User: A histidine set in a glycine- and serine-containing loop marks the site this nanobody is modelled against, on a PUA domain-containing protein from Pseudomonadota.

Target: MTDSLILDVDEGKALAPGHSLLSIGVTAVEGDFERGEAVACRTADGREIARGLVNYSSPEARRIARKPSGEIEAILGNIDEPELIHRDNMVLR

Starting nanobody: QVQLVESGGGLVQAGGSLRLSCAASGNTSGNKAVGWYRQTPGSQRELVATIYARRGNYAGNTNYVDSVKGRFTISGDNAKNTVYLQMSSLKPEDTAVYYCNLEFAFPPPDEPYGYWGQGTQVTVSS

Folding the sequences together gives this model.
Amino acid sequence: MTDSLILDVDEGKALAPGHSLLSIGVTAVEGDFERGEAVACRTADGREIARGLVNYSSPEARRIARKPSGEIEAILGNIDEPELIHRDNMVLR
Amino acid sequence: QVQLVESGGGLVQAGGSLRLSCAASGNTSGNKAVGWYRQTPGSQRELVATIYARRGNYAGNTNYVDSVKGRFTISGDNAKNTVYLQMSSLKPEDTAVYYCNLEFAFPPPDEPYGYWGQGTQVTVSS
Repeated sequence: MTDSLILDVDEGKALAPGHSLLSIGVTAVEGDFERGEAVACRTADGREIARGLVNYSSPEARRIARKPSGEIEAILGNIDEPELIHRDNMVLR
Repeated sequence: QVQLVESGGGLVQAGGSLRLSCAASGNTSGNKAVGWYRQTPGSQRELVATIYARRGNYAGNTNYVDSVKGRFTISGDNAKNTVYLQMSSLKPEDTAVYYCNLEFAFPPPDEPYGYWGQGTQVTVSS
């Protein structure tokens, strides 16, 4: 199983260059990873559309998936960054 | 580039009902969450309810804070680009300024991660 964030994207529309990923865009989290690791971003059918360095670990990402960024502190008890993957730390496929 | 306008607030007696509206204008295309937050003086804004939209369709992925479950319902009208908060069985502790927020899942580099309205006052008298 590959460490992955499953994204809810428009059909045929991938992340565009320069866009960040917020937690509301994530429908599922696969694998086990720590903050700062490189993780695949996949569509629901399994196609990898990006890879990036995550700001949150897999347990944290599971708790904030589908939640607005304004809820991260309430859910996790702290906040480092508002996004799951910052645009500067992401490579599109 | 997105503007949100809340309306529907006012003074209501405990046990009463109000419906808040959040009308969005500008470029709202894309996957997003629209949420209602509330704030009392001296406190941080807190989430009340959210609804997720895919391609402008409010698909019923909703979330509520425990204190309003069963009393408040968030919904969307795709044609009007408007999100509603139906508030029932209102209590004095629901008194707050209610703010609408719109947050894109994949924000572009030149935009804020989310947009806020100016707020609408809800006052529940005992």

What are the comparisons based on?

Expert: Both structures and outcomes are computed, not measured. Each variant is compared with the incumbent, the best design so far. Numbering is sequential along each chain, with no antibody scheme.

User: Would F106Q/Y113F, in CDR3, mature affinity?

Expert: No, predicted affinity erodes. Gln106 keeps a backbone hydrogen bond to target His19 but loses the ring's packing against target Leu7, Val9, Leu15 and Leu21. That greasy patch probably suits an amide poorly, though Phe113 also loses target Ser20.

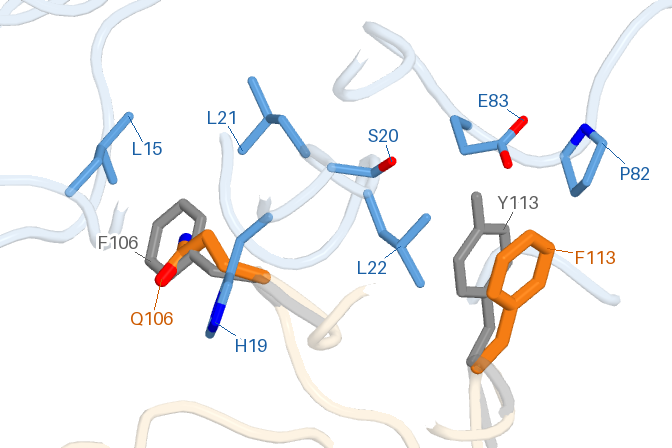
F106Q/Y113F near target Leu15, Leu21 and Glu83, with old side chains gray, new ones orange and target residues blue. Throughout, dashed lines are the polar contacts of just the one model drawn; some don't hold up in repeat predictions, and the text doesn't count them.

User: Is N31R, in CDR1, an improvement on the incumbent?

Expert: No, a predicted step backward. Asn31 hydrogen-bonds to the backbone of target Asp8, whereas arginine finds no lasting partner. Binder Lys32 also replaces binder Arg54 in pairing with Asp8, suggesting that the longer side chain disturbs its neighbours.

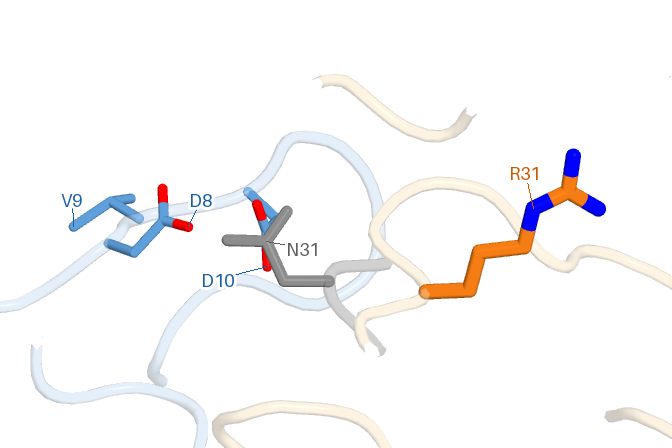
N31R beside target Asp8, Val9 and Asp10.

User: Is binding diminished by A105P/F106Y, in CDR3?

Expert: No, predicted binding is about the same. Pro105 preserves alanine's backbone bond to target Leu22 and contact with Ile24. Tyr106 gives up target Leu7 and Val9, but keeps both other leucines and hydrogen-bonds to Asp8's backbone, perhaps an even trade.

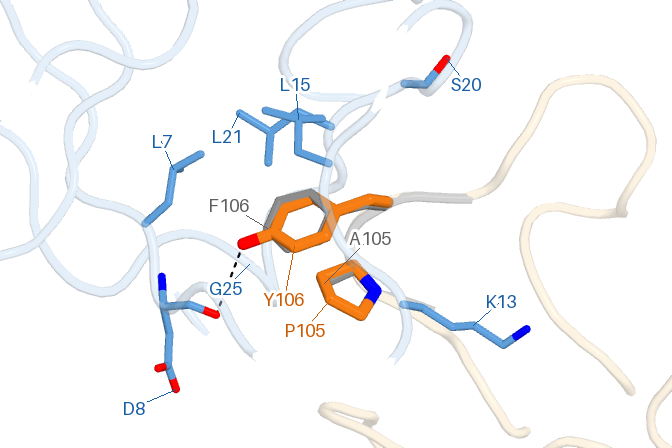
A105P/F106Y near target Leu7, Asp8, Leu15 and Leu21.

User: Does P109S, also in CDR3, count as affinity-maturing?

Expert: No, predicted affinity stays flat. Serine still touches target Arg87 and exchanges packing on Gly18 for a backbone hydrogen bond, so the proline ring seems dispensable.

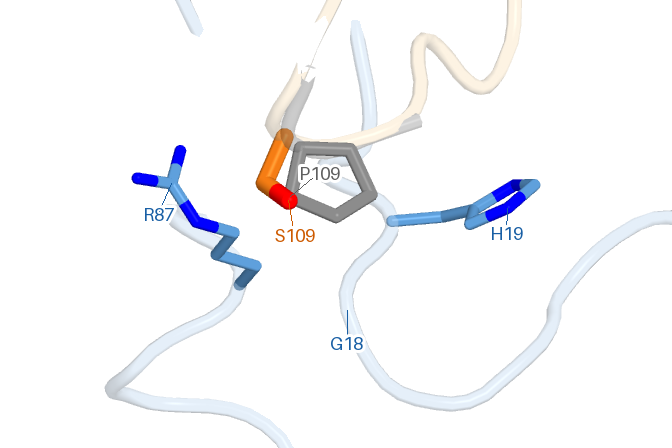
P109S beside target Gly18, His19 and Arg87.

User: Does R55G, in CDR2, improve on the incumbent?

Expert: Yes, it is a predicted improvement and becomes the incumbent. Arg55 forms a salt bridge with target Asp10, while glycine makes no stable contact. The contacts don't explain the gain; glycine may let the loop bend more comfortably.

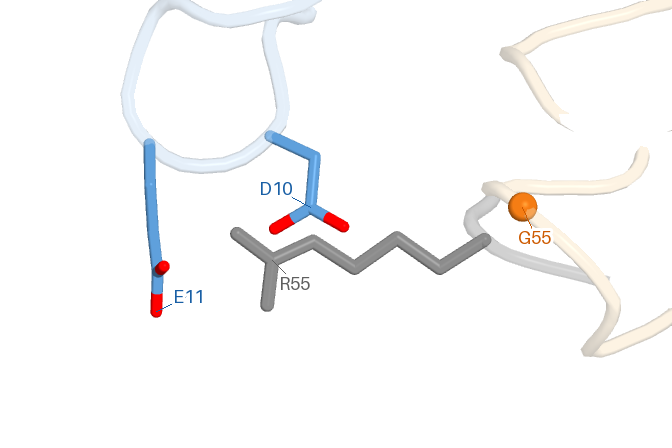
R55G near target Asp10 and Glu11.

User: Does R54M/Y113G, spanning CDR2 and CDR3, diminish binding?

Expert: Yes, predicted binding falls sharply. Methionine cannot retain Arg54's salt bridge to target Asp8. Glycine abandons Tyr113's packing on target Ser20, Leu22, Pro82 and Glu83, along with its hydrogen bond to Glu83. Either loss could be responsible.

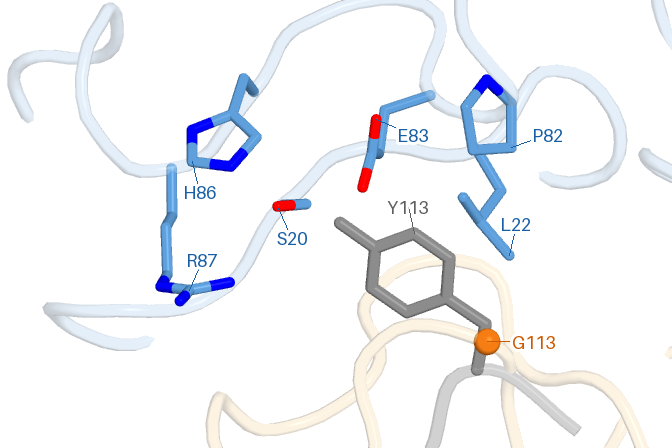
Y113G near target Leu22, Pro82 and Glu83.

User: Would P109V/Y113R mature affinity?

Expert: No, predicted affinity erodes badly. Val109 loses target Arg87, and Arg113 touches only target Pro82, forming no salt bridge with Glu83. A flat ring may fit this surface better than a flexible cation, though the edits aren't separated.

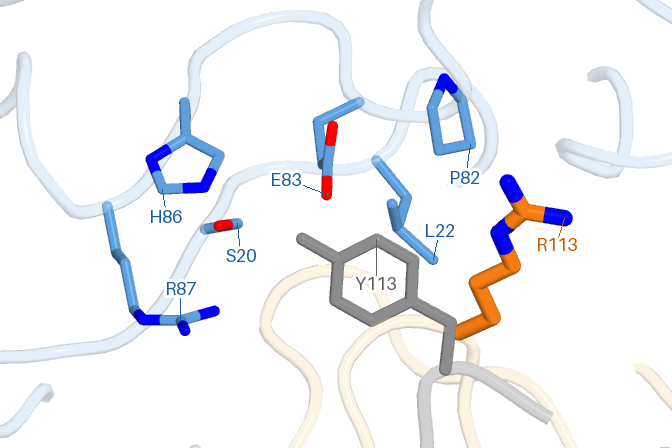
Y113R near target Leu22, Pro82 and Glu83.

User: Is N31D/F104Y, in CDR1 and CDR3, an improvement?

Expert: Yes, the predictions favor it, and both edits carry forward. Asp31 drops asparagine's bond to target Asp8, and Tyr104, like phenylalanine, only grazes target Leu22 and Ile24. The benefit may be indirect: binder Tyr52 shifts its hydrogen bond to Asp8's backbone and gains target Gly25, while binder Leu47 gains target Pro68.

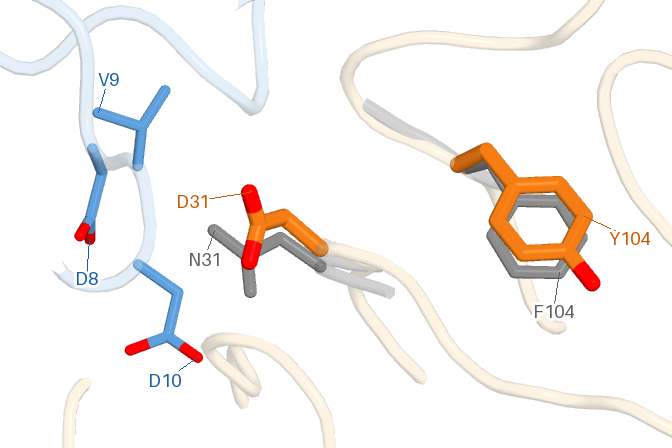
N31D/F104Y with target Asp8, Val9 and Asp10.

User: Is binding diminished by G55A/Y104Q?

Expert: Yes, it is predicted to weaken. Both positions skim the target before and after, yet the new contacts of binder Tyr52 and Leu47 disappear. Glycine's flexibility or the aromatic ring may help position the binder.

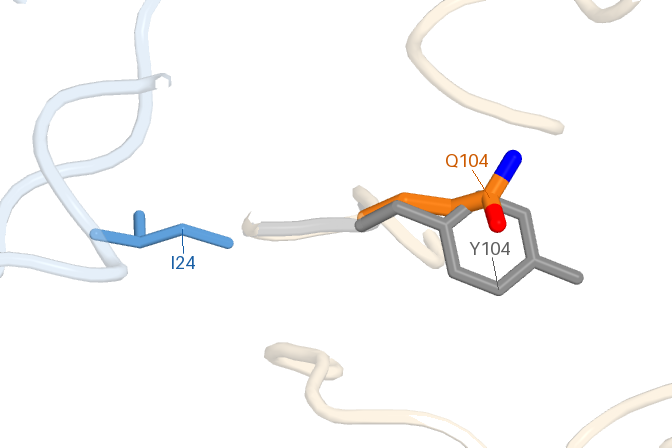
Y104Q near target Ile24.

User: Would N57R, in CDR2, be affinity-maturing?

Expert: No, predicted affinity holds level. Neither side chain engages the target consistently, which probably leaves the added charge little to do.

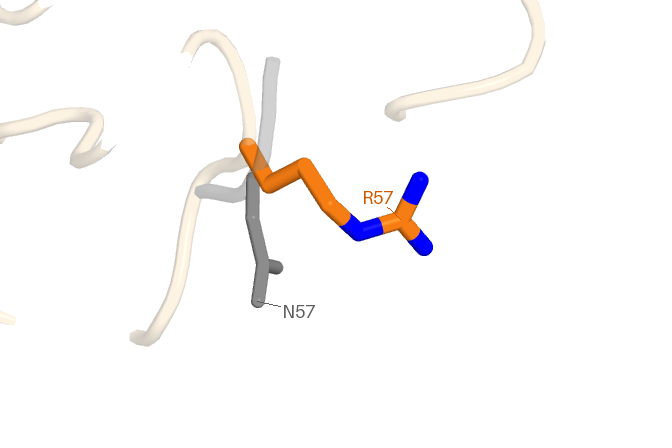
N57R, with no target residue close enough to draw.

User: Does Y52Q/E103R, in CDR2 and CDR3, beat the incumbent?

Expert: No, it is a large predicted step backward, with no reliable docked arrangement. In the incumbent, Tyr52 lies against target Asp8, Gly25 and Arg66, while Glu103 hydrogen-bonds to both the side chain and backbone of target Ser69. Arginine is ill suited to replace that acceptor, but losing the ring may matter too.

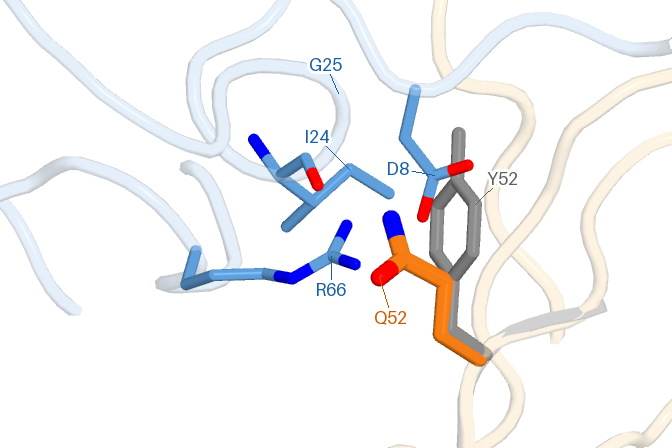
Y52Q laid onto the incumbent's pose, near target Asp8, Gly25 and Arg66.

User: Is binding diminished by Y52F alone?

Expert: Yes, modelled binding weakens. The ring still meets target Asp8 and Arg66, but the hydrogen bond to Asp8's backbone and the Gly25 contact vanish. The hydroxyl evidently helps, and a new salt bridge from binder Arg54 to target Asp10 doesn't compensate.

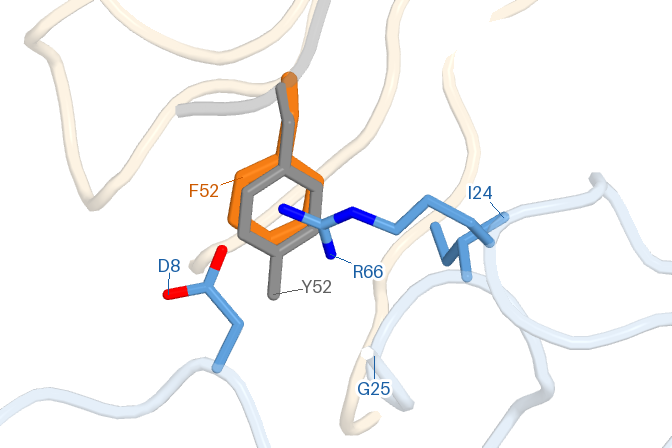
Y52F among target Asp8, Ile24, Gly25 and Arg66.

User: Would P107F/P109D mature affinity?

Expert: No, predicted affinity drops steeply, and the complex cannot be placed with confidence. The incumbent's Pro107 bonds backbone to backbone with target Ser20 and rests on Leu22. Since position 109 tolerates serine, bulk at 107 is a plausible cause, but aspartate could contribute.

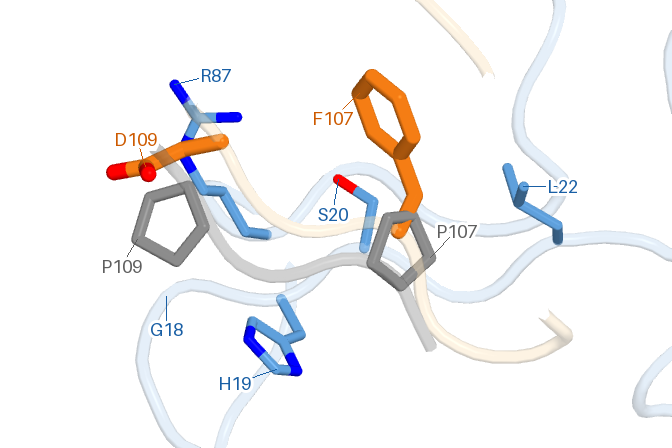
P107F/P109D near target Gly18, Ser20, Leu22 and Arg87.

User: Is F106A/P108I an improvement on the incumbent?

Expert: No, it is predicted to be far worse. Ile108 touches target His19 as proline does, but Ala106 cannot reach target Leu7, Val9, Leu15 or Leu21. The uncovered patch is the likely cost, although replacing proline may also loosen CDR3.

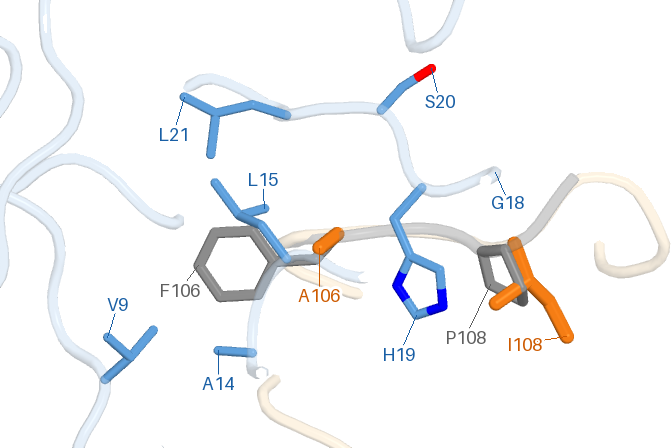
F106A/P108I near target Val9, Leu15, His19 and Leu21.

User: Does K32Y/N57R, in CDR1 and CDR2, diminish binding?

Expert: No, predicted binding is enhanced, and both edits are kept. Tyr32, like lysine, only brushes target Ile24, and Arg57 stays clear, but binder Arg54 gains a salt bridge to target Asp10. N57R alone is neutral, which points to K32Y or the combination, probably acting indirectly.

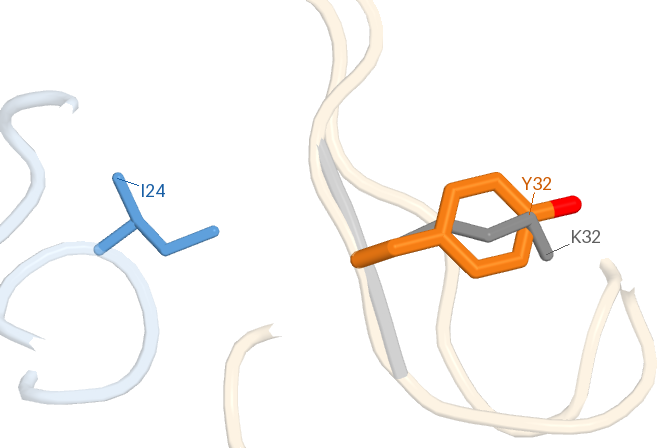
K32Y near target Ile24.

User: Would Y104K/Y113L be affinity-maturing?

Expert: No, predicted affinity erodes. Lys104 remains marginal to the interface. Leu113 keeps target Leu22 and Pro82 but loses Glu83, having no hydroxyl to offer it. Binder Arg54 also loses target Asp10, so the cause is unresolved.

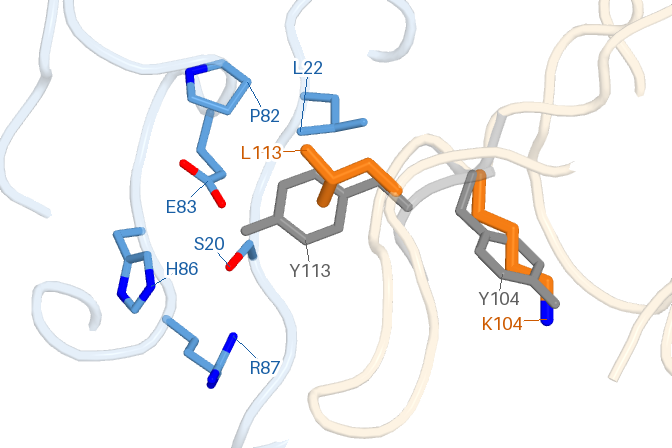
Y104K/Y113L with target Leu22, Pro82 and Glu83.

User: Which design comes out best overall?

Expert: The one carrying N31D/K32Y/R55G/N57R/F104Y. It is predicted to bind far better than the start, with a confidently modelled interface in which binder Asp31 forms a salt bridge with target Lys13.

Final nanobody: QVQLVESGGGLVQAGGSLRLSCAASGNTSGDYAVGWYRQTPGSQRELVATIYARGGRYAGNTNYVDSVKGRFTISGDNAKNTVYLQMSSLKPEDTAVYYCNLEYAFPPPDEPYGYWGQGTQVTVSS

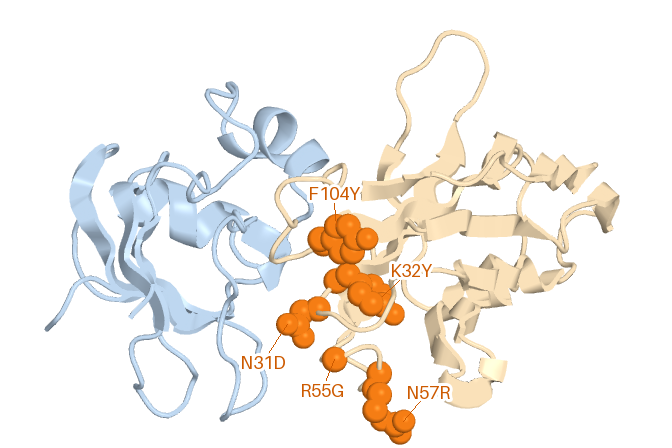
The whole final complex, with the target pale blue, the binder pale orange and side chains that differ from the start as orange spheres.

User: What does this target want from a binder?

Expert: The predictions favor a CDR3 whose backbone pairs with target His19, Ser20 and Leu22, using compact residues at binder positions 105 and 107. They favor an aromatic at 106 over target Leu15 and Leu21, Glu103 against target Ser69, and Tyr113 spanning target Leu22, Pro82 and Glu83. In CDR2, they favor Tyr52 with its hydroxyl on target Asp8's backbone, and Arg54 facing target Asp8 and Asp10. Only Tyr52 is supported by a single edit; the others rest on contacts and paired edits.

The predicted gains come from the margins: glycine at binder position 55 and, in combinations, aspartate at 31 and tyrosines at 32 and 104. The predictions disfavor stripping the rings from 52, 106 or 113, adding bulk at 107, reversing the charge at 103, and putting arginine at 31, even with acidic target residues nearby.